User: The target is a DUF1508 domain-containing protein from Streptomycetaceae, possibly one domain of it, and the binder is a nanobody.

Target: MTSKRKHWRDDLGSPATIALFRTPDRWRYALYFSEPRGAADGYLARPGAEGEPGEAQTAAHAKAEEIAGQSLTISWQASEEPGWWTGAITTGTSEPTPIPAAG

Starting nanobody: QVQLVESGGGLVQPGGSLRLSCAASGSTSGIYLMGWYRQAPGEQRESVASMFNTGITLYADSVKGRFTISRDNAKNTVALQMNSLKPEDTAVYYCHAEKATYDGILYYWGQGTQVTVSS

Predicted structure:
């Protein structure tokens, strides 16, 4: 009897980090989840490789929200390697409460 | 090509500690993530801890607070300090790296090191 093994992508957790980098033809992303851990990766349809990093970041943000099925906040940080970025992801972990900052 | 060399596995009593180490060699430019997976008999391989080249870390729930990943980006090494070990931590532990290239993402695995937690 062969039991079906569980794929780590089948139990995607909370979005945690996204990698974004330029290739000769297109920009590529890898979206990482935690608890449980998983990943989804692929090429962005736009911009092309010559596109500005900000355009790619905007497209990667939209793709991450599409995959995760929720709104995300992403703080981008450039790596020392040219053409490479990492985004730290936060989600609304509770219903937004319009509570102004104290003070 | 990237080669991953692991060390530090072994047999330890419950509550004990082990430190795993992994060094990447070869064409290591573009490695943006290093970390550890584990696989127990009859189970799927699962992520344990990962660290991005920016320092962002991910941990499995089952190891949070007990395991600590650290990385030396200049040497492309990653270590896993495993404290308060439990029998359910018994598994083969694999070093893992992801390298960004113009053709996509390449995934690398070490040969694995056995960790056994038993009385």
């Amino acid at each position: 009897m062969t039991s079906k093994r569980k794929h780590w992508r089948d139990d995607l957790g909370s979005p945690a980090t996204i990698a974004l980098f330029r290739t000769p033809d297109r920009w590529r992303y890898a979206l990482y989840f935690s608890e449980p851990r998983g990943a989804a990766d692929g090429y962005l349809a736009r911009p092309g490789a010559e596109g500005e990093p900000g355009e790619a970041q905007t497209a990667a943000h939209a793709k991450a929200e599409e995959i995760a099925g929720q709104s995300l906040t992403i703080s981008w940080q450039a790596s020392e390697e040219p053409g490479w970025w990492t985004g730290a992801i936060t989600t609304g972990t509770s219903e937004p409460t319009p509570i102004p900052a104290a003070g | 090509q990237v080669q991953l060399v692991e060390s530090g596995g072994g047999l330890v009593q419950p509550g004990g500690s082990l430190r795993l180490s992994c060094a990447a060699s070869g064409s290591t430019s573009g490695i943006y993530l290093m970390g550890w997976y584990r696989q127990a008999p009859g189970e799927q391989r699962e992520s344990v801890a990962s660290m991005f080249n920016t320092g962002i870390t991910l941990y499995a729930d089952s190891v949070k607070g007990r395991f600590t990943i650290s990385r030396d980006n200049a040497k492309n090494t990653v270590a896993l300090q495993m404290n308060s070990l439990k029998p359910e931590d018994t598994a083969v532990y694999y070093c893992h790296a992801e390298k960004a290239t113009y053709d996509g993402i390449l995934y690398y695995w070490g040969q694995g090191t056995q960790v056994t937690v038993s009385s």

Where is the site?

Expert: It spans several target strands and their neighboring loops. All structures and binding changes here are computed, and none is confirmed by measurement. Numbering runs sequentially along each chain, without an antibody scheme. Each substitution is made in the nanobody and compared with the reference, the best design so far.

User: Binder T54, in CDR2, packs against target T86. Is binding tighter, looser or the same with T to E at position 54?

Expert: Looser, by prediction. The variant has no reliable pose, so the contacts offer no explanation.

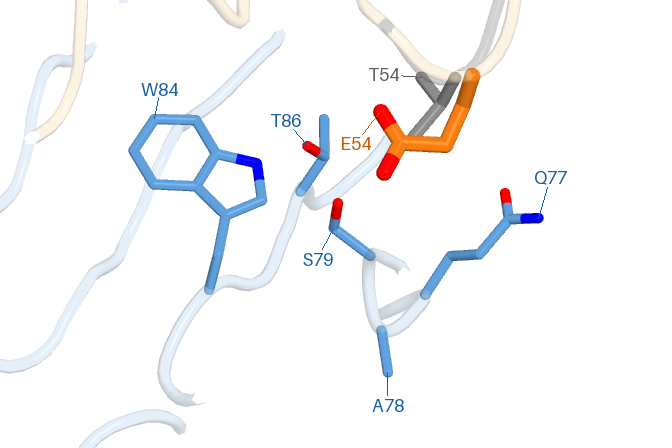
T to E at position 54, overlaid on the earlier pose near target Q77 and T86, with the old side chain gray, the new one orange and target residues blue. These views use one predicted model apiece and draw its polar contacts as dashes; a bond that most other predictions lack is treated as absent in the text.

User: Binder I105, in CDR3, grazes target F21, R28 and A30. How does I to Q at position 105 compare with the reference?

Expert: It probably underperforms, and its placement is uncertain. A polar amide may suit that partly hydrophobic patch less well.

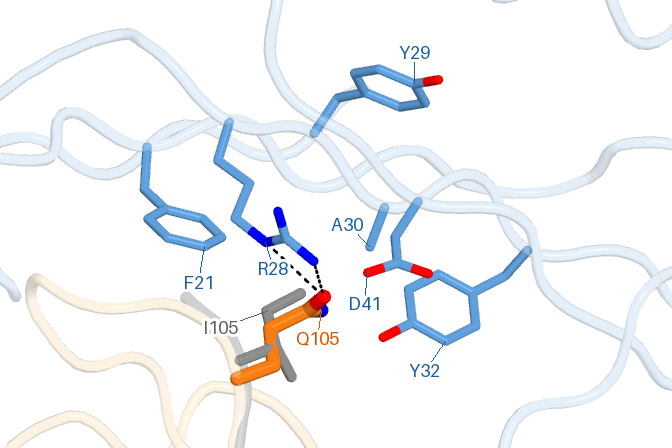
I to Q at position 105, near target F21, R28 and A30.

User: Binder F52, in CDR2, lies against target T17 and Y32. After F to V at position 52, does the nanobody bind more or less avidly?

Expert: Less avidly, the prediction suggests, with no dependable pose. Valine is presumably too short to cover what the ring covers.

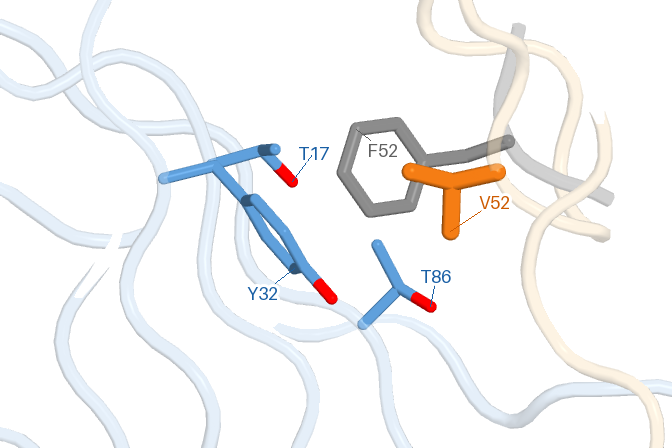
F to V at position 52, near target T17 and Y32.

User: Binder Y102, in CDR3, rests on target T23 and P24. Does Y to L at position 102 improve or spoil binding?

Expert: It is predicted to spoil it, leaving the docking unresolved. Aromatic rings stack well on proline, which leucine may fail to reproduce.

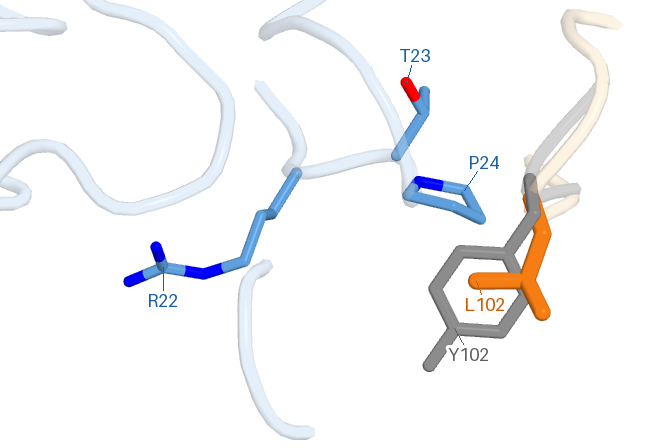
Y to L at position 102, overlaid on the earlier pose near target T23 and P24.

User: Back to binder T54, against target T86. Does T to L at position 54 reduce affinity?

Expert: Yes, it reduces predicted affinity, and no clear pose emerges. Added hydrophobic bulk alone does not seem to help here.

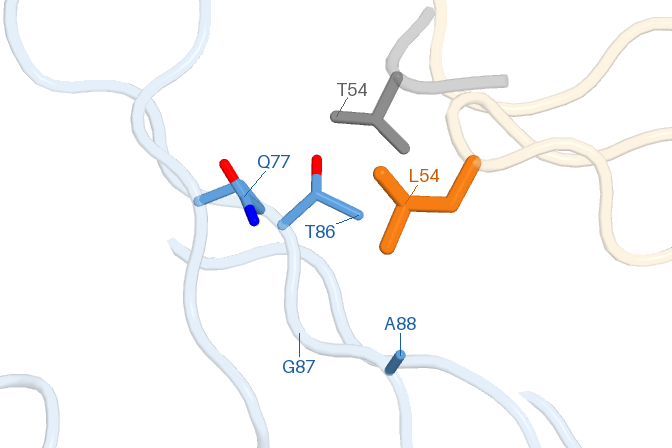
T to L at position 54, near target Q77 and T86.

User: Binder S50, in CDR2, hydrogen bonds to target R37. Is the variant with S to A at position 50 a stronger binder?

Expert: No, it is modelled as weaker, without a trustworthy pose. Alanine lacks the hydroxyl for that bond, which may matter in this starting interface.

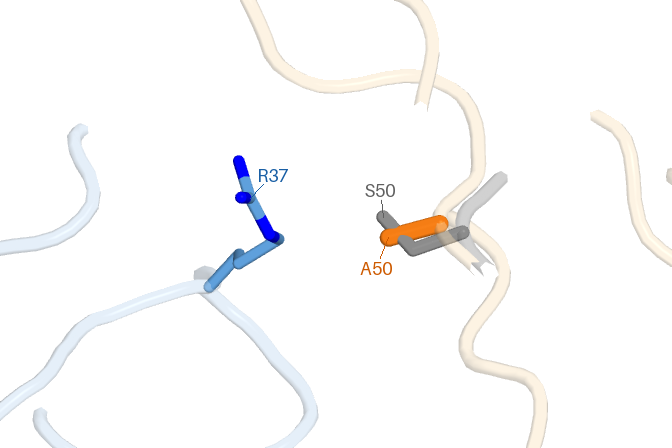
S to A at position 50, near target R37.

User: Binder A100, in CDR3, contacts target F21 and W84. What is the verdict on A to L at position 100?

Expert: Much tighter, by prediction, and this variant becomes the reference. Leucine keeps both contacts and reaches target A30 and Y32, probably filling an aromatic-lined hollow that alanine leaves partly empty.

The pose shifts too. Binder L58 now meets target S34, and binder Y102 meets target F21. Binder Y32 loses its hydrogen bond to target Y32 and its packing on target W84.

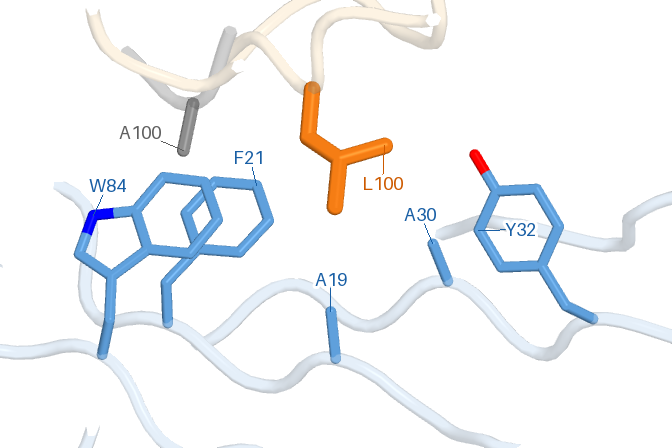
A to L at position 100, near target F21, A30, Y32 and W84.

User: Binder Y32, in CDR1, now hydrogen bonds to target T17 and packs against target A19 and Y32. How does Y to A at position 32 compare?

Expert: It probably underperforms the reference by a wide margin. Alanine only brushes target Y32. A hydrogen bond appears between binder S29 and target E81, but apparently cannot make up for the missing ring and hydroxyl.

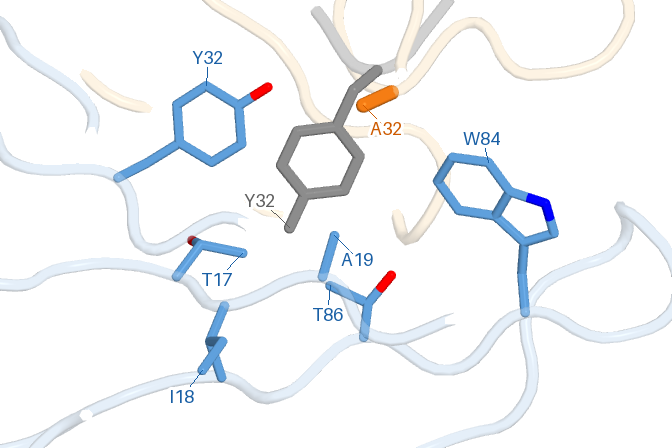
Y to A at position 32, near target T17, A19 and Y32.

User: Binder Y59, in CDR2, has no lasting target contact. Does Y to H at position 59 make binding more or less avid?

Expert: Far less avid in the prediction, with no settled pose. The contacts do not explain this.

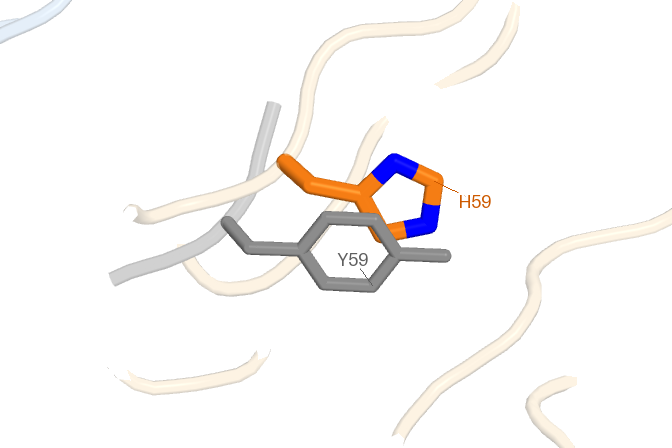
Y to H at position 59, with no target residue close enough to draw.

User: Binder S29, in CDR1, lightly touches target E81. Does S to A at position 29 help or harm binding?

Expert: It is expected to harm it greatly, and the pose becomes uncertain. The hydroxyl may be a useful partner for that carboxylate, though so light a contact hardly explains the size of the loss.

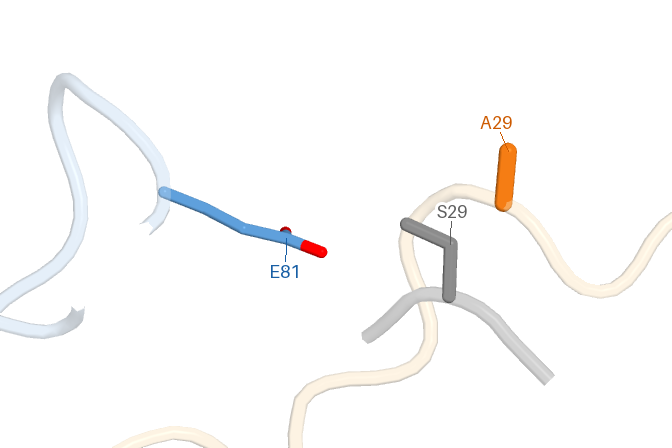
S to A at position 29, near target E81.

User: Binder Y32 bonds to target T17 and covers target A19 and Y32. Does Y to L at position 32 reduce affinity?

Expert: Yes, computed affinity falls sharply. Leucine packs against target A19, Y32 and W84 but cannot bond to T17. The pose shifts, adding a hydrogen bond from binder Y37 to target R37 and a backbone one between binder Y102 and target R28, while binder S47 stops packing on target R37. Hydrophobic contact alone seems a poor replacement for tyrosine.

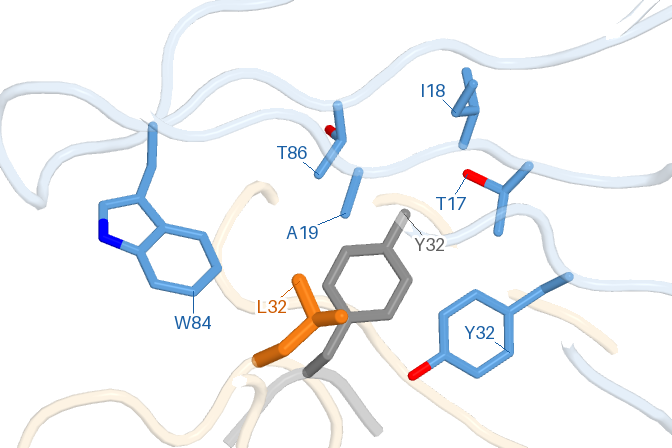
Y to L at position 32, near target T17, A19, Y32 and W84.

User: Binder Y59 has no regular partner on the target. Does Y to E at position 59 give a stronger binder?

Expert: No, predicted binding is about equivalent, so the reference stays. Glutamate just skims target E35. Tyrosine therefore seems dispensable here, which leaves the histidine result unexplained.

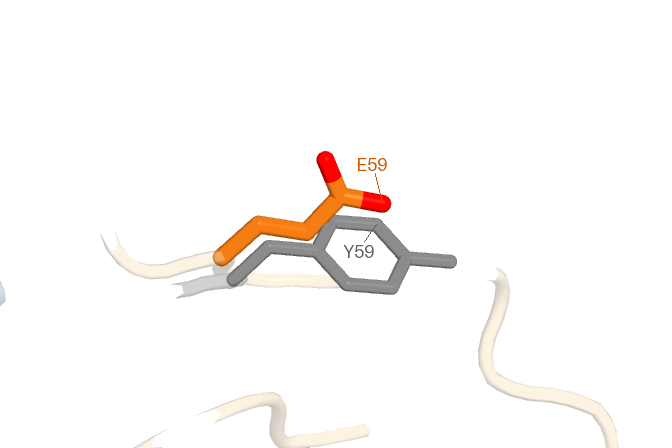
Y to E at position 59, with no target residue close enough to draw.

User: With binder Y32 still against target T17, A19 and Y32, is Y to K at position 32 tighter, looser or the same?

Expert: Much looser, as modelled. Lysine forms a salt bridge with target E81 and leans on target W84. Binder T54 and I56 gain packing on target S79 and T86 respectively, while binder L58 leaves target S34. The charge pair probably cannot repay the loss of tyrosine's own contacts.

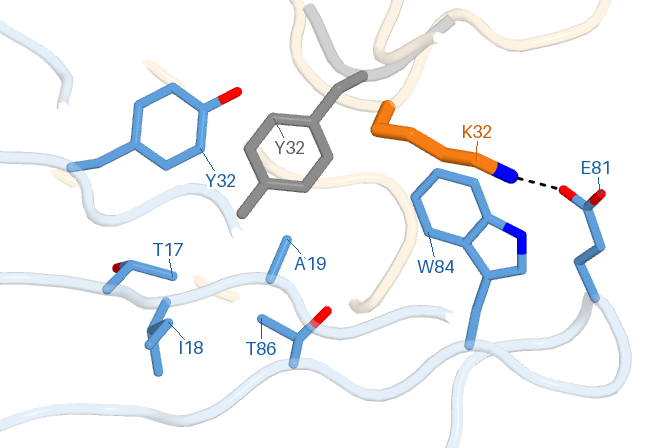
Y to K at position 32, near target T17, Y32, E81 and W84.

User: Binder T101, in CDR3, makes a backbone hydrogen bond with target R28. How does T to V at position 101 fare?

Expert: It probably falls far below the reference. The backbone bond survives, so the contacts give no reason. Valine swaps a hydroxyl for a methyl, and that hydroxyl might support the loop's shape.

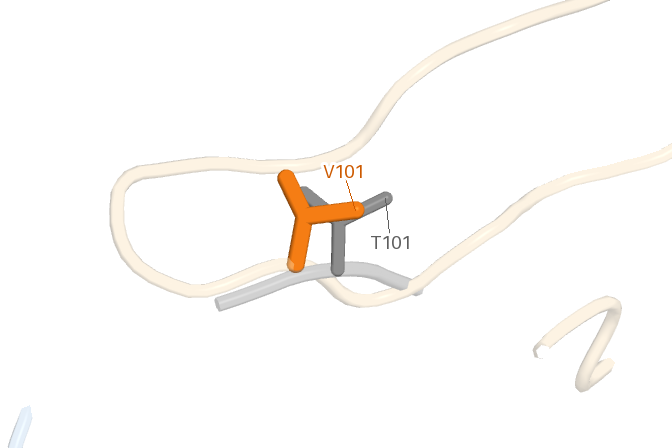
T to V at position 101, with no target residue close enough to draw.

User: Binder T54 still sits on target T86. On the reference carrying L100, does T to E at position 54 make binding more or less avid?

Expert: More avid, by prediction, and this becomes the reference. Glutamate keeps target T86 and extends to target Q77. Binder Y32 and N53 also gain packing on target T86, and binder I56 on target T17. The same substitution fares worse on the starting design, so its benefit probably depends on the pose that comes with L100.

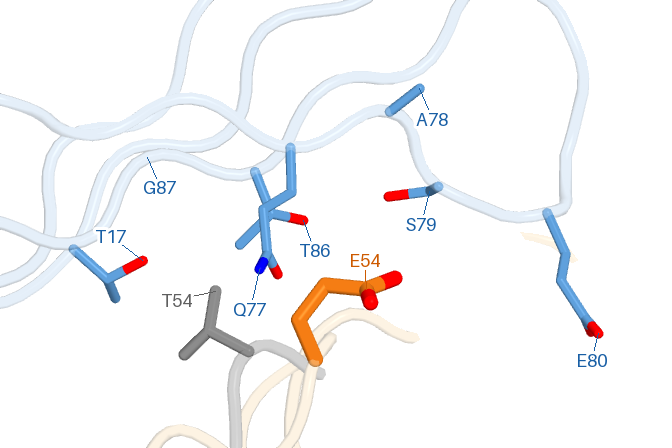
T to E at position 54, near target T17, Q77 and T86.

User: Binder E54 spans target Q77 and T86. Does E to D at position 54 improve or spoil binding?

Expert: It is predicted to spoil it badly. Aspartate retains only target T86. Binder N53 and I56 lose their new packing, and binder S47 loses its hydrogen bond to target R37. The charge is unchanged, so glutamate's extra reach is the likely difference.

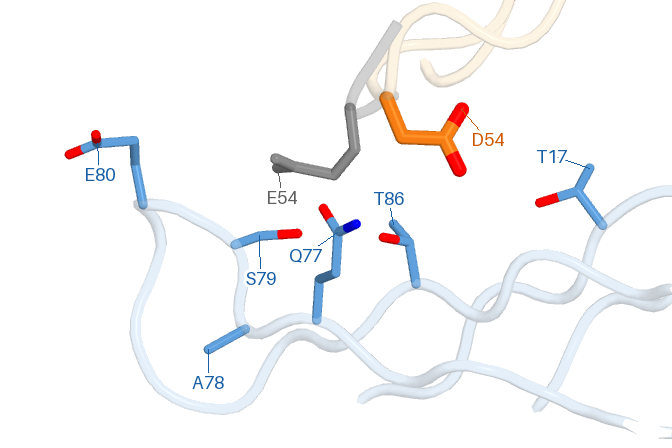
E to D at position 54, near target Q77 and T86.

User: Binder L58, in CDR2, nestles against target A16 and S34. Does L to Y at position 58 reduce affinity?

Expert: Yes, it lowers expected affinity. Tyrosine keeps both contacts and adds a hydrogen bond to the backbone of target A16, so the contacts alone do not explain the loss. The larger ring may fit less comfortably.

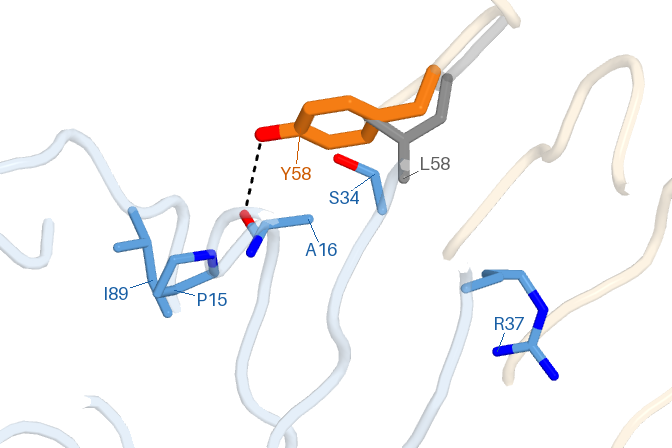
L to Y at position 58, near target A16 and S34.

User: Binder Y32 now packs against target T17, A19, Y32 and T86, and still bonds to T17. Does Y to F at position 32 give a stronger binder?

Expert: No, a weaker one by prediction. Phenylalanine preserves the packing but loses the hydrogen bond. The drop is milder than with alanine, leucine or lysine on the previous reference, suggesting that ring and hydroxyl both contribute.

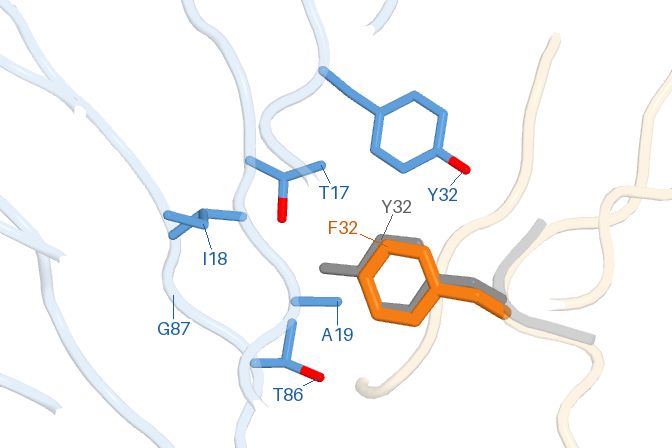
Y to F at position 32, near target T17, A19, Y32 and T86.

User: Binder E98, in CDR3, hydrogen bonds to target Y32. What is the verdict on E to D at position 98?

Expert: Tighter, as computed, and the substitution is kept. Aspartate holds the bond and also packs against target Y32, perhaps because a shorter side chain lets that ring sit closer. Binder Y37 gains packing on target R37, and binder S47 on target P36, while binder S47 and S50 lose their hydrogen bonds to target R37.

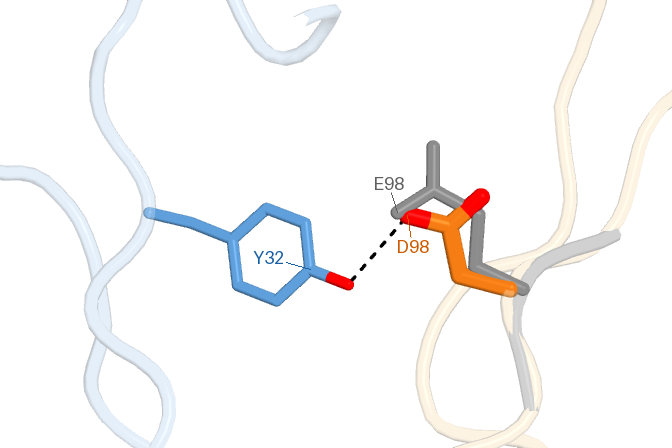
E to D at position 98, near target Y32.

User: Which design is best overall?

Expert: The one combining A to L at position 100, T to E at position 54 and E to D at position 98. Its predicted binding is far better than the starting design's, and its interface is modelled with confidence.

Final nanobody: QVQLVESGGGLVQPGGSLRLSCAASGSTSGIYLMGWYRQAPGEQRESVASMFNEGITLYADSVKGRFTISRDNAKNTVALQMNSLKPEDTAVYYCHADKLTYDGILYYWGQGTQVTVSS

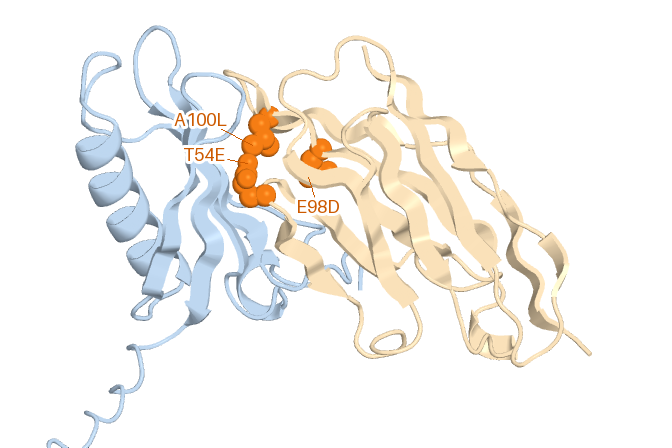
The whole final complex, with the target pale blue, the binder pale orange and the side chains that differ from the start as orange spheres.

User: What does this target want from a binder?

Expert: The predictions favor close packing around target Y32. That means leucine at binder position 100 against target F21, A30, Y32 and W84, and a short acid at binder position 98 to bond with target Y32. Binder position 32 does best with tyrosine, whose ring covers the strands while its hydroxyl bonds to target T17.

Farther out, they favor aromatic rings at binder positions 52 and 102, leucine at 58 and, once L100 is present, glutamate at 54, long enough to reach target Q77. Binder S29, S50, T101 and I105 are best retained, though each is tested against only one alternative and S50 ends up without its bond to target R37.

They disfavor replacing binder Y32, shortening E54, putting histidine at binder position 59, or assuming that an extra hydrogen bond or salt bridge will pay for a poorer fit.